Tuning a nanobody against a phage head-tail adaptor

The target was an SPP1 family predicted phage head-tail adaptor from an unclassified Bosea.

Target sequence: MLAAGTLFHTITIERETKTRTPSRGTVSAWTEIATTRAEVVKSSSADFTTGFGTAQQGTVIFRIRWREGLTTADRIVFNGRAHQIKEIAEIGRRVGLEIRAVALS

Starting nanobody, numbered sequentially along the chain: QVQLVESGGRLVQTGGSLRLSCAASGDTFSIELMGWFRQAPGKEREFVAAINLRRRISYYADSVAGRFTISRDNAKNTVALQMNSLKPEDTAIYYCAAARTARDLDDMDYWGQGTQVTVSS

Structure prediction before any mutation:
Amino acid sequence: MLAAGTLFHTITIERETKTRTPSRGTVSAWTEIATTRAEVVKSSSADFTTGFGTAQQGTVIFRIRWREGLTTADRIVFNGRAHQIKEIAEIGRRVGLEIRAVALS
Amino acid sequence: QVQLVESGGRLVQTGGSLRLSCAASGDTFSIELMGWFRQAPGKEREFVAAINLRRRISYYADSVAGRFTISRDNAKNTVALQMNSLKPEDTAIYYCAAARTARDLDDMDYWGQGTQVTVSS
């Protein structure tokens, strides 16, 4: 279960939208849809490095309180780095989300 | 009147990271859009990234998408550009810019003096 005392980091969740501008036409933009507390698990976690496939460089596990509407098209900004969401798994019955993400750069 | 002061430009190697900051002072409550442009020698100034401070929407040029992140520091009236996975093509003078109205990403009212970023092989 997701313990409250483990959520001491802050992350921003962003969603891409297409936005029209006069000089550049339609451009991609990233809207902050949430700023939330999170537990952060570094990429050295054995549970993720032994999954299906190769070891994931830059992989981070984020655990947050449950919320609806997140998809793998969304991204997480943490410590000034954008992370692509790869998987979203529910913790308990609407208690939390476990999000596997990979730094984009 | 709004004054913009950039900082953080320096020499870094390819693959490196750099964080630029832009401090805004003066009538900053009138600013809706802040962003970054860059100009390499012999080229026109080009858009890099911007953030709409009221709507919390960030915009990126295709050439930097995924590598650069623009953010706001509410405590200091500062906008930052985190630049990762830097390439020699990113070498330029980087200018902070701001606009009162976010009608267009290229329609900026205020400009900083620029900070040099050099990415070496």

All structures and binding outcomes here were computed, and none was checked by experiment.

The first variant combined Tyr59→Asn in the nanobody's CDR2 with Asp106→Ser in CDR3. In the starting design, which served as the initial reference, Tyr59 rested against target Thr19 and Ala29, while Asp106 formed a hydrogen bond with target Ser23 and a salt bridge with Arg24. The pair was predicted to destabilize the complex severely, and no reliable binding arrangement emerged. Losing the aromatic ring, the charge or both could have been responsible.

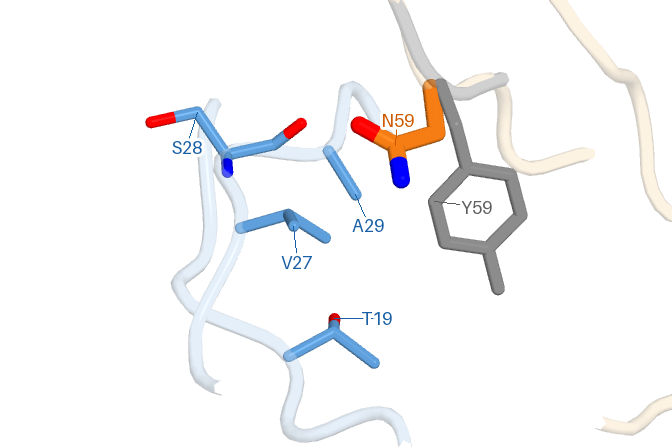
Tyr59→Asn is overlaid on the reference pose near target Thr19, Val27, Ser28 and Ala29, with the old side chain in gray, the new one in orange and target residues in blue. Dashes in these pictures mark polar contacts in a single prediction; the description keeps to bonds found in a majority of the models.

Next came Arg56→Lys with Leu105→Ile. Arg56 in CDR2 lay against target Glu32, holding it through both a backbone hydrogen bond and a salt bridge, and Leu105 in CDR3 touched target Thr21 and Arg24. The modelled interaction became much weaker, and the nanobody could not be placed with confidence. Conservative swaps can still alter geometry: lysine lacks arginine's broad guanidinium group, and isoleucine branches closer to the backbone than leucine. Either difference may have mattered.

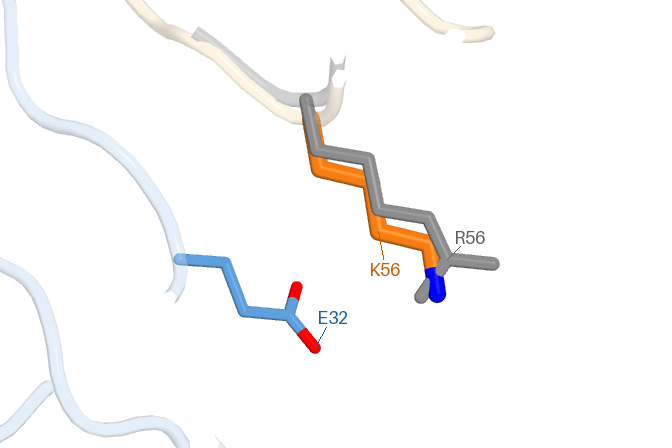
Arg56→Lys is shown beside target Glu32.

Ser58→Asp was paired with Asp104→Glu. Ser58 in CDR2 hydrogen-bonded to the backbone of target Trp30 through its own backbone and its hydroxyl. Asp104 in CDR3 sat against target Pro22 and Ser23 and hydrogen-bonded to the latter. Predicted stability fell sharply, leaving no dependable structure to inspect. A charge beside the paired backbones may have been costly, or the longer glutamate may have fitted the target loop poorly.

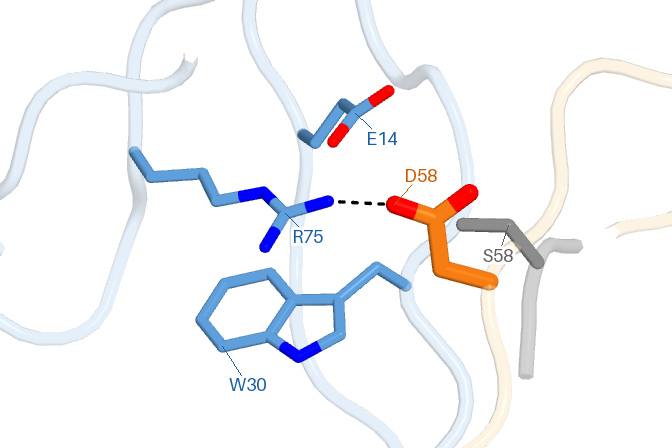
Ser58→Asp appears with target Glu14, Trp30 and Arg75.

Leu105→Pro and Asp106→Asn changed neighbouring CDR3 residues that together contacted target Thr21, Ser23 and Arg24. The modelled interaction was essentially unchanged, so the reference stayed. Pro105 made no consistent contact, Asn106 only grazed Arg24, and Asp104 lost its bond to the Ser23 backbone. In the nanobody framework, however, Phe47 shifted from target Arg24 to Val27, Asp62 met target Thr26, and Thr69 bonded to the backbone of target Gly80. These gains may have offset the losses, which included the Arg24 salt bridge.

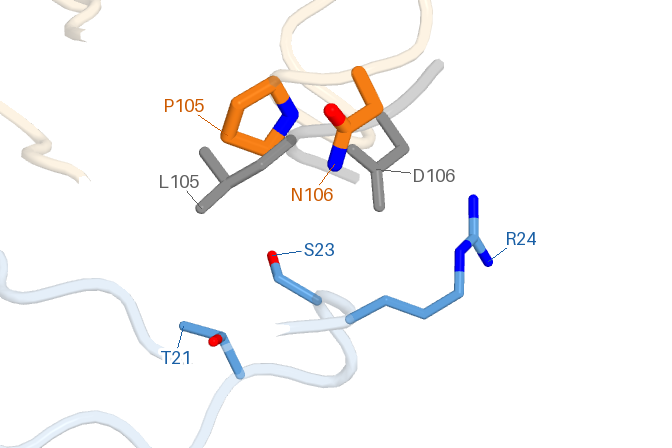
Leu105→Pro and Asp106→Asn are drawn with target Thr21, Ser23 and Arg24.

Another variant joined Tyr59→Trp to Asp104→Glu, enlarging the ring that lay on target Thr19 and Ala29 and lengthening the acid beside target Pro22 and Ser23. This was predicted to destabilize the complex greatly, and the binding mode became uncertain. Both variants containing Glu104 had fared badly, but each carried a second mutation, so crowding by tryptophan was also a plausible cause.

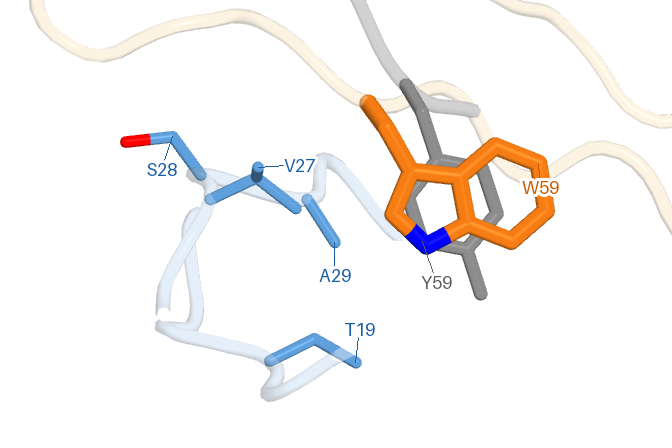
Tyr59→Trp is shown among target Thr19, Val27, Ser28 and Ala29.

Asn52→Asp in CDR2 and Arg103→Asp in CDR3 altered the margins of the interface. Asn52 had no lasting contact with the target, and Arg103 only brushed target Pro22. The modelled interaction got stronger, and this variant became the reference. Asp52 still made no regular contact, while Asp103 lightly touched Pro22 and Ser23. Nanobody Tyr59 traded target Thr19 for Pro22, and Asp104 let go of Pro22 and the Ser23 backbone. These contacts did not explain the gain, though the more negative charge or a change in loop shape might have.

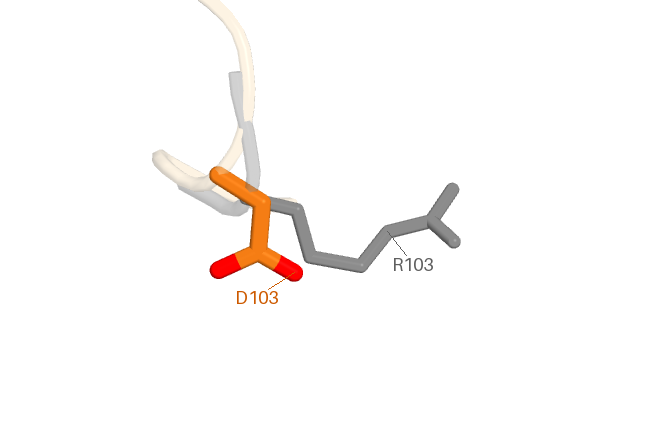
Arg103→Asp is shown with no target residue near enough to draw.

On that background, Arg56→Glu was combined with Leu105→Phe. Arg56 still formed its salt bridge with target Glu32, and Leu105 now leaned on target Pro22 and Arg24. The complex was predicted to be far less stable, with no convincing placement of the nanobody. Repulsion between Glu56 and target Glu32 was a likely contributor, although the bulkier residue at 105 could not be excluded.

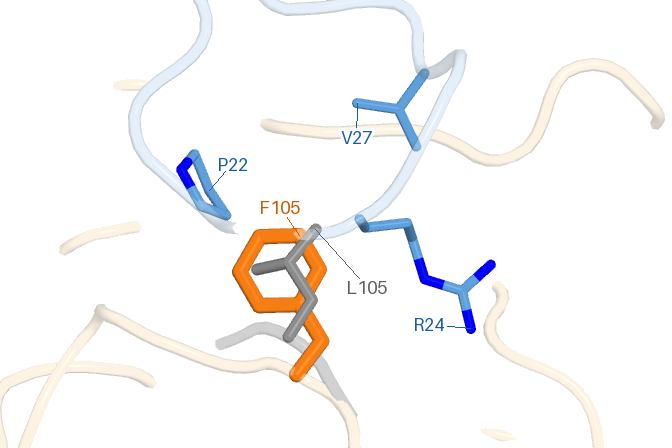
Leu105→Phe is overlaid on the reference pose beside target Pro22, Arg24 and Val27.

Tyr59→Phe, made alone, removed just the hydroxyl from a ring that contacted target Pro22, Val27 and Ala29. The modelled interaction weakened dramatically. Phe59 kept Val27 and Ala29 but touched Thr19 in place of Pro22, and framework Thr69 lost contact with target Val77. The hydroxyl therefore seemed important, perhaps for positioning the ring or keeping its edge compatible with water. It had no evident hydrogen bond to the target, and the contacts left the size of the loss unexplained.

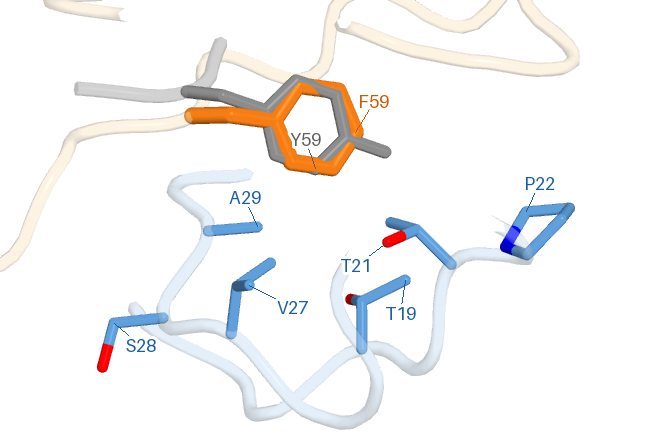
Tyr59→Phe appears with target residues including Thr19, Pro22, Val27 and Ala29.

Tyr59→Leu with Asp106→Gly replaced the same ring and removed the acid paired with target Arg24. A large destabilization was predicted, and no trustworthy bound structure resulted. Leucine plausibly could not substitute for tyrosine where even phenylalanine had fallen short, and glycine may also have loosened CDR3.

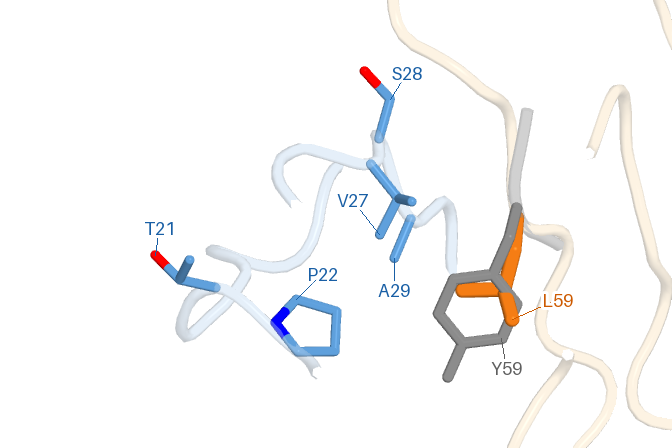
Tyr59→Leu is drawn with target Thr21, Pro22, Val27, Ser28 and Ala29.

Asp104→Asn exchanged an acid that hydrogen-bonded to target Ser23 for a neutral amide of similar size. This single mutation was predicted to stabilize the complex and was carried into the new reference. Asn104 lay against target Pro22 and gave up the Ser23 bond. With aspartates at nanobody positions 103 and 106, removing the charge between them may have eased repulsion within the loop. A neutral group is also generally cheaper to shield from water against a proline ring.

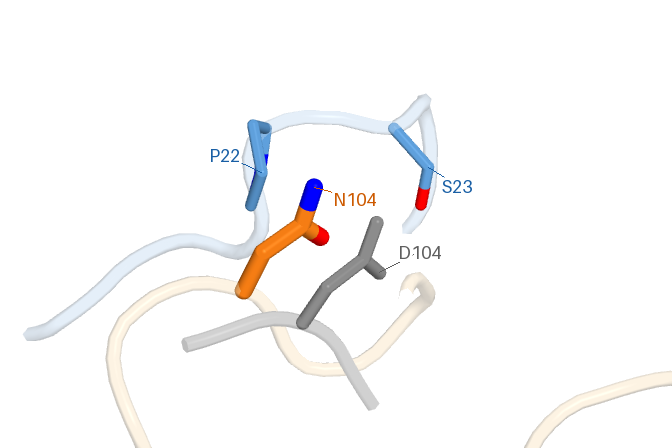
Asp104→Asn is shown next to target Pro22 and Ser23.

Ser58→Ile and Leu105→Val followed. In the reference, Ser58 paired its backbone with that of target Trp30, and Leu105 touched target Thr21 and Val27. The modelled interaction got weaker. Ile58 kept the backbone bond and reached target Glu32, but its neighbour Ile57 lost contact with target Thr31, and Val105 merely skimmed target Thr21, Pro22 and Ser23. Extra bulk at 58 may have displaced Ile57, while valine seemed too short to reach Val27.

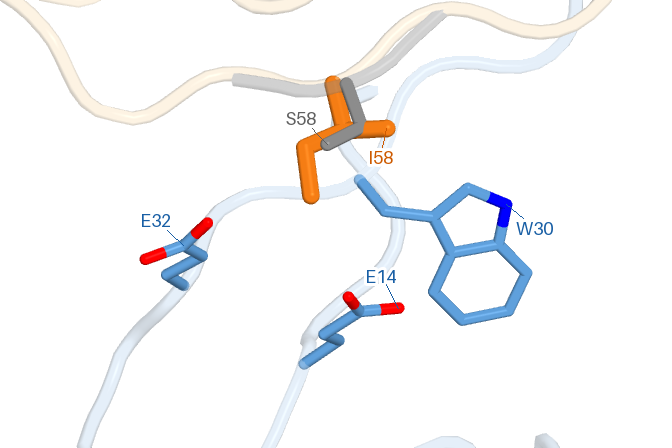
Ser58→Ile appears beside target Glu14, Trp30 and Glu32.

Ser58→Phe with Tyr59→Gln changed both the residue bonded to target Trp30 and the ring next to it, which in this reference lay on target Thr19 and Ala29. Predicted stability dropped steeply, and the nanobody had no well-defined position. The result fitted the earlier losses on replacing Tyr59, though a large ring at 58 could also have crowded the interface.

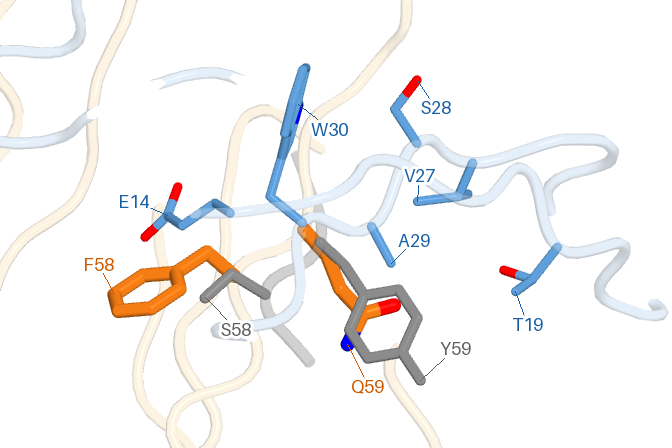
Ser58→Phe and Tyr59→Gln are shown with target residues including Glu14, Thr19, Ala29 and Trp30.

Also in CDR2, Leu53→Phe was combined with Ile57→Thr. Leu53 had no persistent target contact, whereas Ile57 rested on target Thr31. The mutations were predicted to destabilize the complex. Phe53 remained unengaged, and Thr57 formed a hydrogen bond to Thr31. That bond may not have repaid the lost nonpolar packing, since polar groups must shed water to pair up. An indirect effect of Phe53 was also possible.

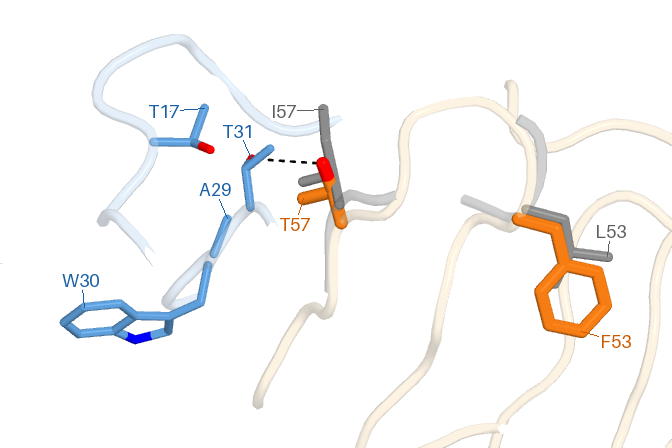
Ile57→Thr and Leu53→Phe are drawn with target Thr17, Ala29, Trp30 and Thr31.

Arg56→Tyr put a neutral aromatic residue in place of the salt-bridge partner of target Glu32. The modelled interaction became far weaker, with no credible docking arrangement. Because nothing else changed, this variant tied the loss to position 56, most likely through the missing charge pair or a poor fit of the ring.

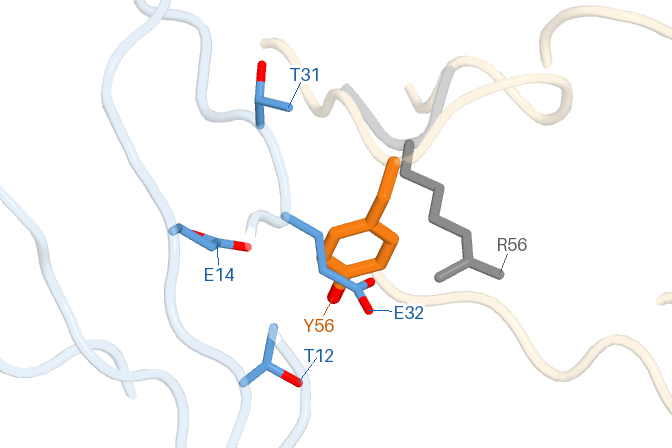
Arg56→Tyr is overlaid on the reference pose near target Thr12, Glu14, Thr31 and Glu32.

Ser58→Gly came with Arg100→Asp. Ser58 engaged target Trp30 only through its backbone at this stage, and Arg100 in CDR3 had no regular target partner. Together the mutations strengthened the modelled interaction, and both entered the reference. Gly58 preserved the backbone bond, Asp100 stayed out of steady contact, and framework Asn84 gained a contact with target Arg81. Glycine may have let the chains settle together, or the charge reversal may have helped, echoing the variant with Asp52 and Asp103. The two effects could not be separated.

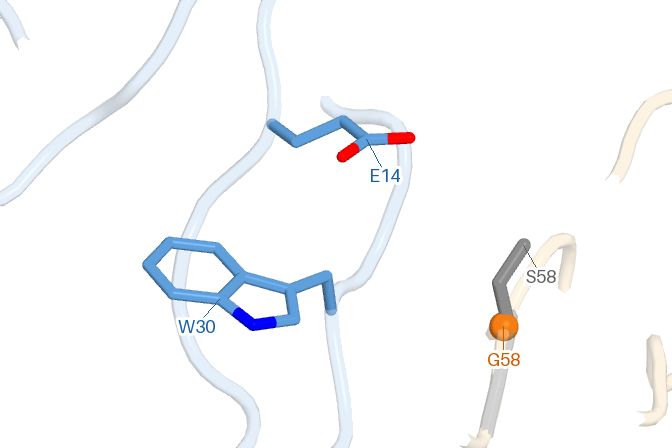
Ser58→Gly is shown with target Glu14 and Trp30.

Arg56→Gly and Asp103→Lys removed the side chain paired with target Glu32 and reversed the charge of a residue that just reached target Pro22. The variant was predicted to destabilize the complex heavily, and its binding geometry was unresolved. Loss of the arginine was a likely cause given the Arg56→Tyr result, and restoring a positive charge at 103 may have added to it.

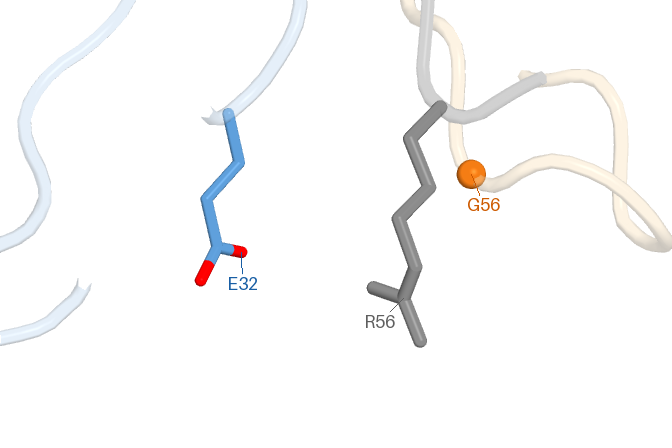
Arg56→Gly appears beside target Glu32.

Arg55→Ser was paired with Leu105→Gly. Arg55 in CDR2 made only glancing contact with target Thr31. Leu105 by now nestled against target Pro22, Ser23 and Val27, with a backbone hydrogen bond to Pro22. The modelled interaction weakened greatly, and no clear bound arrangement remained. Glycine would have removed that packing and made the loop more flexible. Still, proline at 105 had been tolerated alongside Asn106 in the starting background, so the need for leucine may have depended on context, and Ser55 may have contributed.

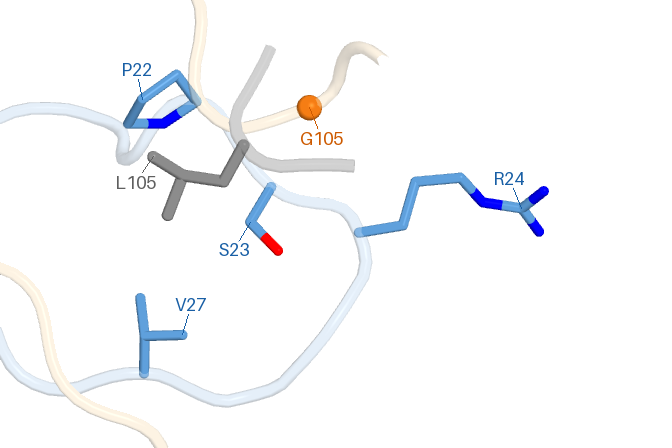
Leu105→Gly is overlaid on the reference pose with target Pro22, Ser23, Arg24 and Val27.

The best design overall carried Asn52→Asp, Ser58→Gly, Arg100→Asp, Arg103→Asp and Asp104→Asn. Its interface was modelled with confidence, and its complex was predicted to be far more stable than the starting one.

Final nanobody: QVQLVESGGRLVQTGGSLRLSCAASGDTFSIELMGWFRQAPGKEREFVAAIDLRRRIGYYADSVAGRFTISRDNAKNTVALQMNSLKPEDTAIYYCAAADTADNLDDMDYWGQGTQVTVSS

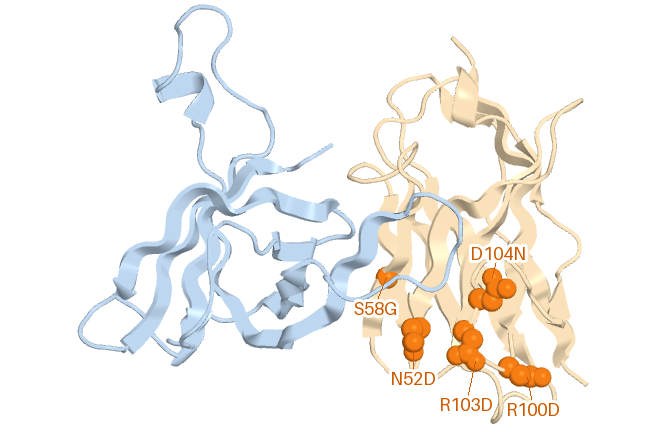
The whole final complex is shown with the target in pale blue, the nanobody in pale orange and the side chains that differ from the start as orange spheres.

Against this target, the predictions favored a binder that laid CDR2 and the adjoining framework along the strand from target Ser28 to Glu32. Nanobody Arg56, Gly58 and Tyr60 made backbone hydrogen bonds with target Glu32, Trp30 and Ser28, respectively. The clearest side-chain preferences were arginine at 56, for the salt bridge to Glu32, and tyrosine at 59, lying over target Thr21, Pro22 and Ala29. Paired mutations also pointed to a nonpolar residue at 57, against target Thr17 and Thr31, and a small, uncharged one at 58.

In CDR3, the predictions favored neutral asparagine over aspartate at 104 and, less certainly, leucine at 105 against target Pro22, Ser23 and Val27. Nanobody Asp106 ended up bonded to the backbone of target Arg24, so its original salt bridge appeared dispensable. The framework widened the interface, with Phe47 on target Val27, Asp62 on Thr26, Gly66 and Arg67 at Ser105, and Thr69, Gln82 and Asn84 around Gly80 and Arg81. Aspartates at the peripheral nanobody positions 52, 100 and 103 accompanied predicted gains, although none was tested alone. The models argued most firmly against replacing Arg56 or Tyr59, and more tentatively against bulk or charge at 58, glutamate at 104 and glycine at 105.